# Fitting an antibody to the Gp4 N-terminal domain

A surface that mixes charged, polar and greasy side chains poses a chemical problem: a binder must cover the hydrocarbon without depriving polar groups of hydrogen-bond partners. The target here, the DNA primase/helicase Gp4 N-terminal Bacteriophage T7-like domain-containing protein from Escherichia coli, offered such a surface across its helices and loops.

Target sequence: MHTKTNTTHARSYILAVVKAAEGQWPLILPRLVIDVPPVGQGGPCPACGGDDRFTFDDKEGRGTFICRKCPDETDAYYQAGDGLELVRRVASVRFGSPVSTYQAARLVGNVLGIVEATPTQGAI

Starting antibody Fv: VH: EVQLVESGGGLVQPGGSLRLSCAASGFTISEHQMNWVRQAPGKGLEWVSYISKNRRKIYYADSVKGRFTISRDNAKNSLYLQMNSLRAEDTAVYYCARDVVDDYTNQPFAHWGQGTLVTVSS VL: DIQLTQSPSSLSASVGDRVTITCQASQDILFFLNWYQQKPGKAPKLLIYDENLRHTGVPSRFSGSGSGTDFTFTISSLQPEDIATYYCQQHYSYHHWTFGGGTKVEIK

Modelled complex:
Amino acid sequence: MHTKTNTTHARSYILAVVKAAEGQWPLILPRLVIDVPPVGQGGPCPACGGDDRFTFDDKEGRGTFICRKCPDETDAYYQAGDGLELVRRVASVRFGSPVSTYQAARLVGNVLGIVEATPTQGAI
Amino acid sequence: EVQLVESGGGLVQPGGSLRLSCAASGFTISEHQMNWVRQAPGKGLEWVSYISKNRRKIYYADSVKGRFTISRDNAKNSLYLQMNSLRAEDTAVYYCARDVVDDYTNQPFAHWGQGTLVTVSS
Amino acid sequence: DIQLTQSPSSLSASVGDRVTITCQASQDILFFLNWYQQKPGKAPKLLIYDENLRHTGVPSRFSGSGSGTDFTFTISSLQPEDIATYYCQQHYSYHHWTFGGGTKVEIK
Repeated sequence: MHTKTNTTHARSYILAVVKAAEGQWPLILPRLVIDVPPVGQGGPCPACGGDDRFTFDDKEGRGTFICRKCPDETDAYYQAGDGLELVRRVASVRFGSPVSTYQAARLVGNVLGIVEATPTQGAI
Repeated sequence: EVQLVESGGGLVQPGGSLRLSCAASGFTISEHQMNWVRQAPGKGLEWVSYISKNRRKIYYADSVKGRFTISRDNAKNSLYLQMNSLRAEDTAVYYCARDVVDDYTNQPFAHWGQGTLVTVSS
Repeated sequence: DIQLTQSPSSLSASVGDRVTITCQASQDILFFLNWYQQKPGKAPKLLIYDENLRHTGVPSRFSGSGSGTDFTFTISSLQPEDIATYYCQQHYSYHHWTFGGGTKVEIK
């Protein structure tokens, strides 16, 4: 489905978005209508809805979080993640279908105004 | 090679029933979300029904809700569509379609079968 | 449901011409738009996914652009084998997936 050129572009774009988002997560998340508690306070998880299961600690400006409910038996992912993973989880709930890491990066990149260049031709 | 082969189409009278099958090869159907999409003769494409990997999410287009039932048999690597109370407007080529979900995208209709024709006519 | 309006409904062009097809969504669907090619008597084939990503094996003359509500599909140099009907499709609204009405492309 994916060309080698497209996957190389996608990985580079993800890294660029994550880099640009450092220190920006408190501004990015509201623009995506993602509610998080104040840093260091417990509260409802914006993805799974767990009351008082979620902490947004934004370590080193990376948008880090933990939700004690957020591995469940059907979604085998870790309790913790960075800001991009938070966007991916919340978007997956909202769309009713798993959102990919690259699709989440495109959502964040749109908020940041990072223009995504058309992938170069080079299908293998 | 990913292949999907639909069968079970034919001529049926209004109010009748038909069961469509989709045999999958080149992949394991239990790892995929599956869909039916239809196309009336000379018309565009219309999504019909969806079933998740674990069967816990099943959805139908409003036009077929209550009349059609999607199911899967993972042991036979097959997808089914039971169509009851058929109407003239159900006349179409019916396609089964497989997803692709990975780190880059989530696509509901990435691979298609050849289709099977259902004709609902007096 | 999200309506997708394709323009034109049909067109004729010469080999080598640049062909442009548009798809307009009734609401913002971000980049969640695909393009399919359907040759006569065949199943649809995914060409472009998520606005602008080319599926493996799709020739470089096919491209997609746009975002939000206005999307464009382009064939940079029309070839005889490109005679087909082209459909846009949105996957912004999970389990309410919808398709455009199609654009039939013919050779003059």

All structures and outcomes below were computed rather than measured, with binding predicted from how a model scored the interface. Numbering runs sequentially along each chain. Antibody residues are marked VH or VL, and all others belong to the target.

At the start, VH CDR3 reached both the target's N-terminal helix and its stretch from S97 to Q103. VL CDR2 met the N-terminus and R106, while aromatic residues from VL CDR1 and CDR3 gathered around F95. Each trial was compared with the working design, the best found up to that point.

## Trial 1: VH Y104->H and VL T56->Y

Predicted affinity decreased sharply. VH Y104, in CDR3, had rested against target H2, T7 and A10 and hydrogen-bonded to R11, while VL T56, in CDR2, had made hydrogen bonds to the target's N-terminal backbone. Histidine may have been too short to replace the first, or tyrosine too bulky for the second, but the variant could not be placed reliably enough to tell.

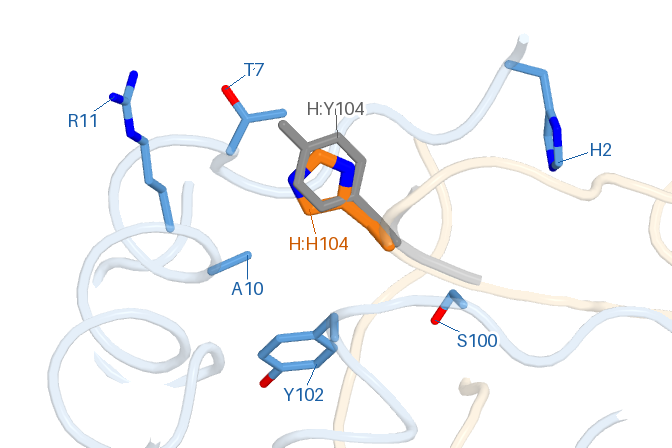
VH Y104->H near target H2, T7, A10 and R11, with the old side chain gray, the new one orange and target residues blue. Dashes in these pictures mark polar contacts in a single prediction; only those that persist from model to model count as bonds in the text.

## Trial 2: VL F31->Y and VL Y49->R

This pair was far inferior by the score, and its binding position was uncertain. VL F31, in CDR1, had lain across target Q103, R106 and L107, where an added hydroxyl might have lacked a partner. The framework edit at VL 49 replaced a ring touching M1 and H2 with a flexible positive charge.

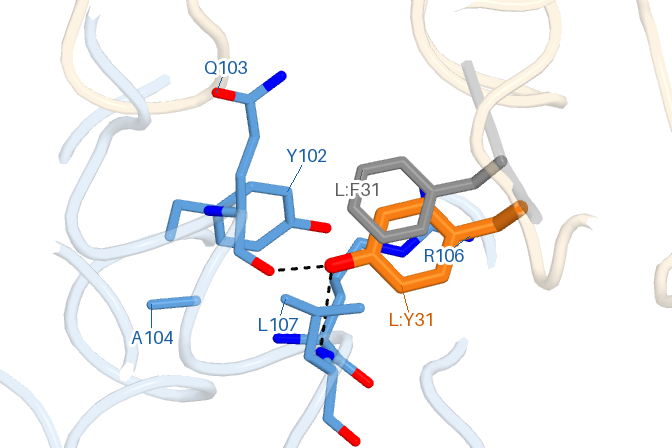
VL F31->Y beside target Y102, Q103, R106 and L107.

## Trial 3: VH A110->V and VL F31->Y

A large decrease in predicted affinity followed. VH A110, in CDR3, had only grazed target M1, so valine displaced little direct contact, although its branching could have disturbed the loop. No dependable complex emerged, and suspicion fell partly on the recurring VL Y31.

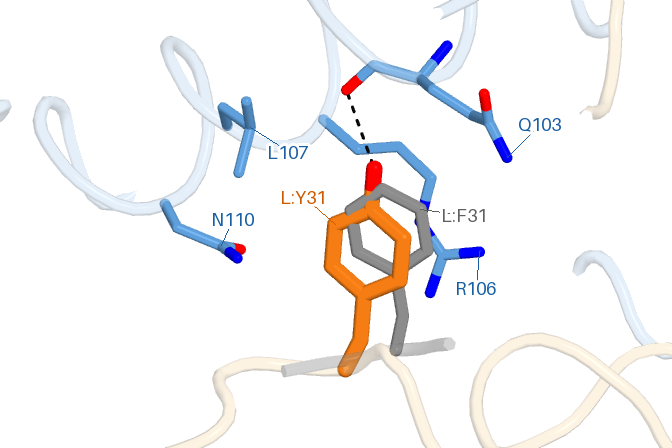
VL F31->Y with target Q103, R106, L107 and N110.

## Trial 4: VL F31->Y and VL Y92->W

The score judged this variant much inferior. VL Y92, in CDR3, had pressed against target F95. Tryptophan preserved aromatic character but needed more room, so both edits enlarged rings already in contact with the target. Crowding was plausible, though the model settled on no clear arrangement.

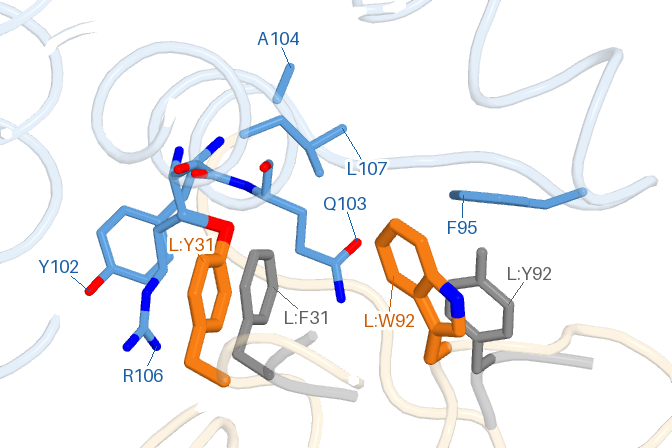
VL F31->Y and VL Y92->W near target F95, Q103, R106 and L107.

## Trial 5: VL F31->Y and VL Y49->W

Predicted affinity again decreased steeply, with no trustworthy placement. Tryptophan kept a ring at VL 49 but lacked the hydroxyl of the tyrosine that had hydrogen-bonded to target H2. VL Y31 had now accompanied a large loss with several different partners, making it a likely liability, although it was never tested alone.

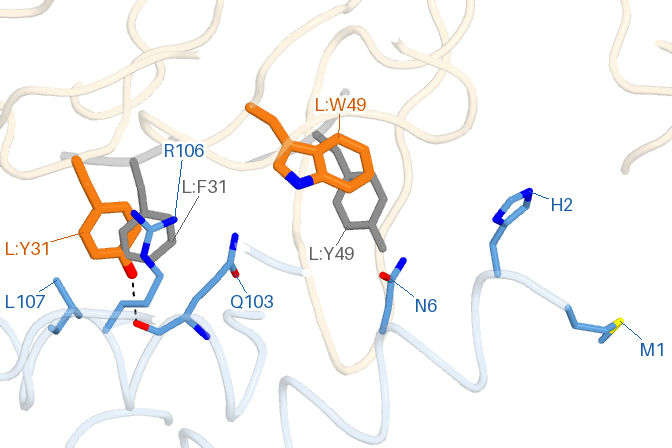
VL F31->Y and VL Y49->W with target M1, H2, Q103, R106 and L107.

## Trial 6: VL F31->I and VL Y94->N

The result was far inferior by the score. VL Y94, in CDR3, had covered target F95, G96 and S97. Branched isoleucine and small, polar asparagine each replaced a flat ring, probably sacrificing contact area, but the complex was too poorly defined to confirm this.

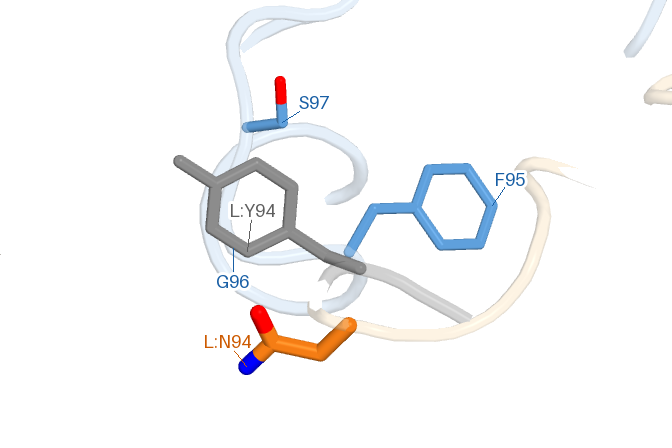
VL Y94->N laid onto the earlier design's pose, beside target F95, G96 and S97.

## Trial 7: VH D102->Q and VL F31->D

These edits brought a large decrease in predicted affinity and left the docking unresolved. VH D102, in CDR3, had hydrogen-bonded to target H2, and glutamine changed both its reach and its charge. Aspartate at VL 31 might have paired with R106, but it offered little to cover the hydrophobic L107.

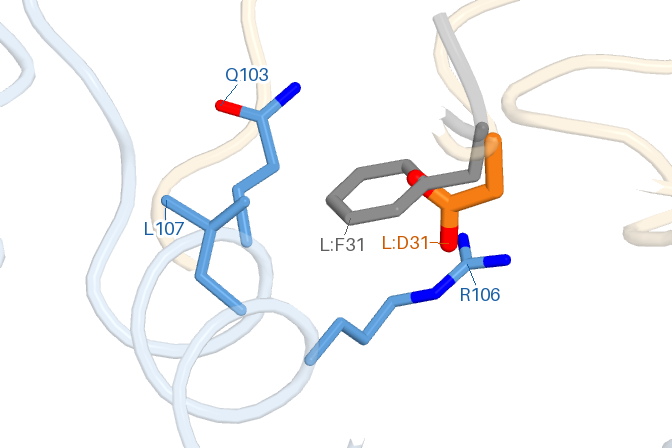
VL F31->D laid onto the earlier design's pose, near target Q103, R106 and L107.

## Trial 8: VL D50->Q and VL T56->W

By the score, the variant was markedly inferior. In CDR2, VL Q50 kept the backbone hydrogen bond to target R106 but merely leaned on Q103, to which the aspartate had hydrogen-bonded. VL W56 made no lasting contact, forfeiting threonine's bonds to the M1 and H2 backbone.

The antibody shifted, and VH V100, D102 and Y104 lost packing against M1 or H2. Together with trial 1, this suggested that a large ring suited VL 56 poorly.

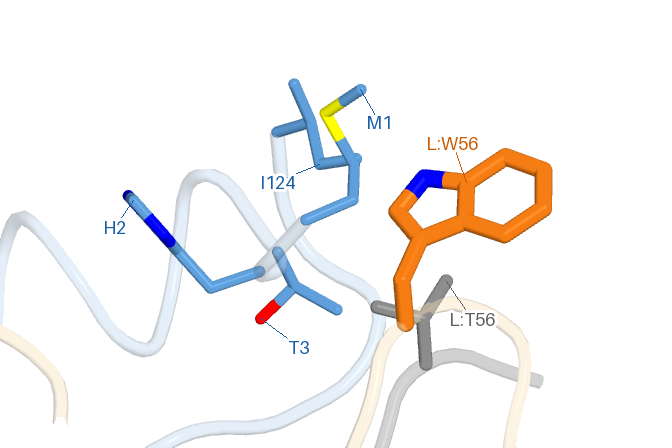
VL T56->W with target M1, H2, T3 and I124.

## Trial 9: VL F31->L and VL Y94->R

Predicted affinity decreased greatly, and the antibody's position remained in doubt. Leucine kept VL 31 hydrophobic but lacked phenylalanine's flat face. Arginine at VL 94 exchanged the ring beside target F95 for a charge close in sequence to the target's own R94. Either change could have been costly.

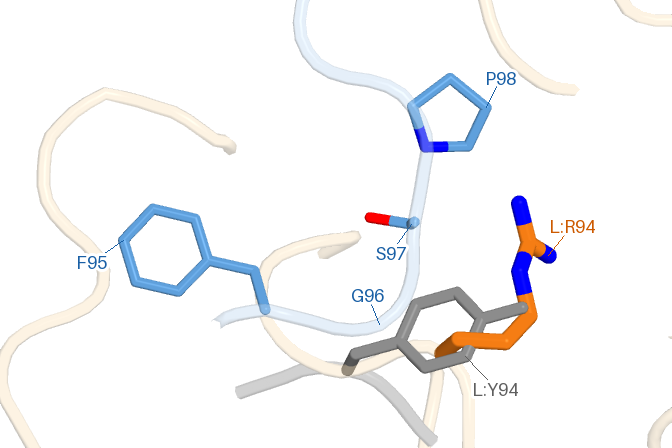
VL Y94->R beside target F95, G96, S97 and P98.

## Trial 10: VL F31->R and VL Y49->N

This combination proved far inferior by the score. Arginine introduced a positive charge where VL F31 had touched target R106, and asparagine removed the ring against M1 and H2. Without a credible complex, repulsion and lost packing remained conjectures. More broadly, every replacement tried at VL 31 had altered the shape or polarity of its plain aromatic ring.

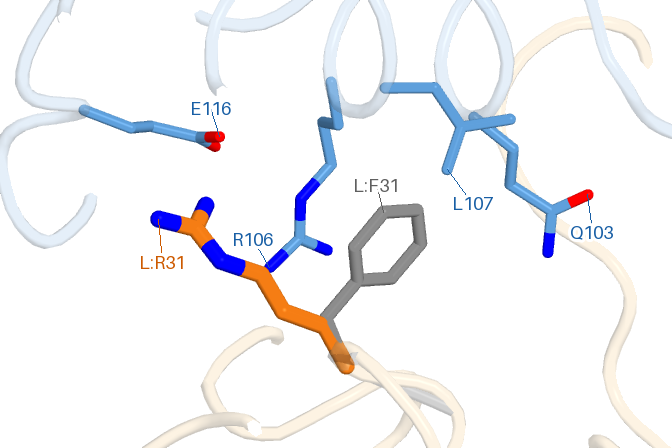
VL F31->R laid onto the earlier design's pose, with target Q103, R106, L107 and E116.

## Trial 11: VH Q107->M and VL L53->I

Predicted affinity was essentially unchanged. VL I53, in CDR2, touched target Y102 and P119 just as leucine had, consistent with either isomer suiting this patch. VH M107, in CDR3, lost glutamine's contact with M1, and VH V100 and D102 also released the N-terminus. New contacts from VH Q33 to P98 and VH Y59 to G96 may have compensated. The starting sequence remained the working design.

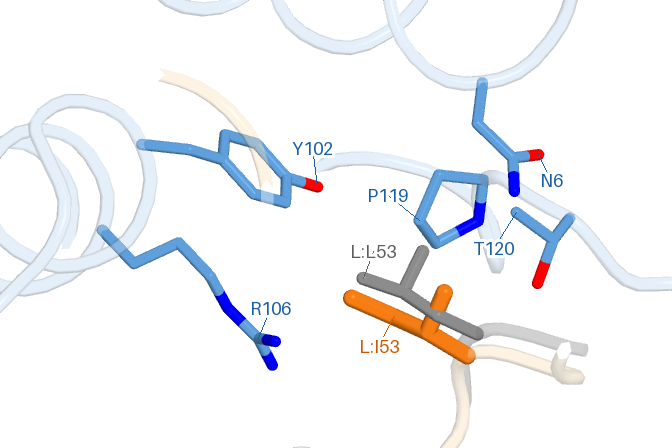
VL L53->I near target N6, Y102, R106 and P119.

## Trial 12: VH T105->L and VL N52->F

Predicted affinity increased. VH T105, in CDR3, had touched target M1 and H2 and hydrogen-bonded to S100 and Q103; leucine instead nestled against N6, A10 and Y102. In CDR2, VL N52 had only brushed R106, whereas phenylalanine spread across R106, E116, T118 and P119.

The antibody moved, losing VH V100 and D102 contacts with the N-terminus, while VH N54 gained a hydrogen bond and VH R56 a salt bridge to target D75. Added nonpolar packing probably outweighed the lost bonds, since even charged target residues offer hydrocarbon stems. Neither edit could be credited separately, and both entered the working design.

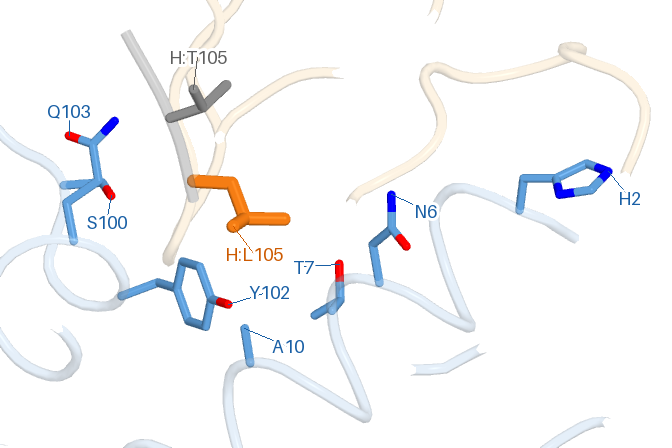
VH T105->L with target N6, T7, A10, Y102 and Q103.

## Trial 13: VH V101->F and VL R54->L

This variant was superior by the score. VH V101, in CDR3, had made no persistent contact, but the longer phenylalanine reached target P98, V99 and S100. VL L54, in CDR2, preserved arginine's backbone hydrogen bond to N6 and added packing against H2 and Q121. VL V58 also gained a backbone hydrogen bond to H2.

The recent D75 contacts disappeared, suggesting that they were dispensable and that broader packing mattered more. Both edits were carried forward, their individual contributions unknown.

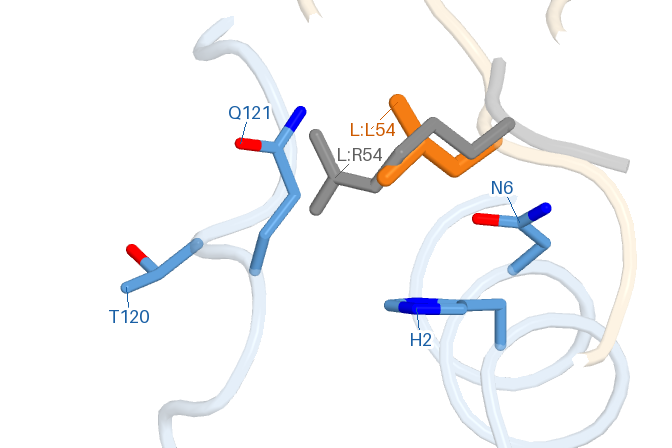
VL R54->L beside target H2, N6, T120 and Q121.

## Trial 14: VH N54->S and VH D103->E

The score showed no appreciable difference. In CDR2, VH S54 hydrogen-bonded to target E73, which asparagine had scarcely reached. In CDR3, VH E103 lost aspartate's backbone hydrogen bond to T101. The gain and loss may have cancelled, and neither edit was kept.

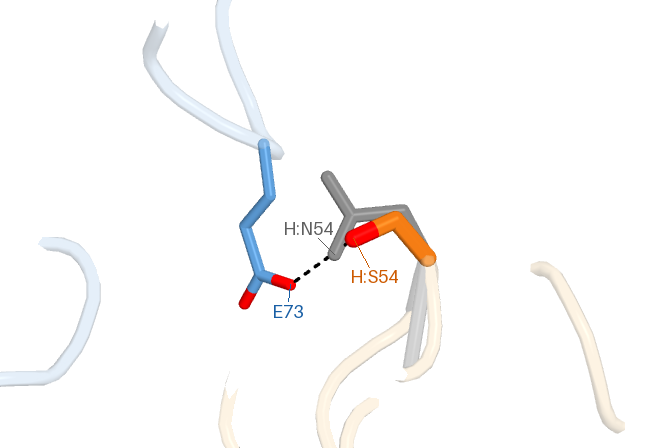
VH N54->S beside target E73.

## The resulting design

The best design came from trial 13 and carried VH V101->F, VH T105->L, VL N52->F and VL R54->L. It was far superior to the start by the score, with a confidently modelled interface.

Final sequence: VH: EVQLVESGGGLVQPGGSLRLSCAASGFTISEHQMNWVRQAPGKGLEWVSYISKNRRKIYYADSVKGRFTISRDNAKNSLYLQMNSLRAEDTAVYYCARDVFDDYLNQPFAHWGQGTLVTVSS VL: DIQLTQSPSSLSASVGDRVTITCQASQDILFFLNWYQQKPGKAPKLLIYDEFLLHTGVPSRFSGSGSGTDFTFTISSLQPEDIATYYCQQHYSYHHWTFGGGTKVEIK

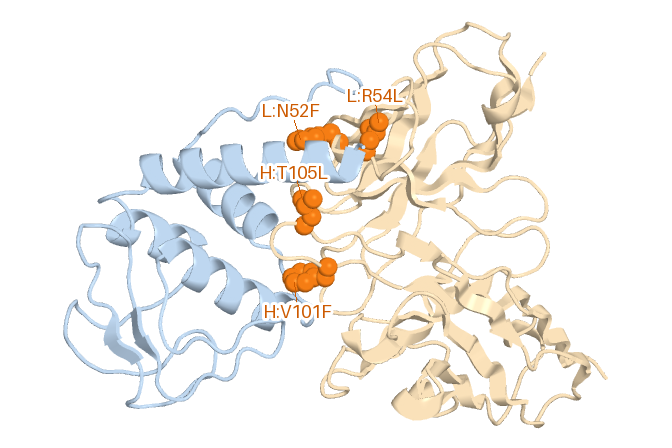
The whole final complex, with the target pale blue, the antibody pale orange and side chains that differ from the start as orange spheres.

## What this target wants

The predictions favored broad hydrophobic packing around a retained polar framework. Aromatic rings suited VH 101, against target P98 to S100, and VL 52, against R106, E116, T118 and P119. Leucine suited VH 105, by N6 and Y102, and VL 54, by H2 and Q121. VL 53 appeared to accept leucine or isoleucine.

They also favored keeping VL F31 against Q103, R106 and L107, VH Y104 on the N-terminal helix, and VL F32, Y92 and Y94 around F95. Polar anchors included VL D50 to Q103, the VL E51 salt bridge to R106, VL Y49 to N6 and VL T56 to T3.

The changes to avoid, on these predictions, were replacing VL F31, even with tyrosine, exchanging the other contacting rings that were tested, and putting a bulky aromatic at VL 56. Because every edit came in a pair, these preferences remained inferences about individual positions.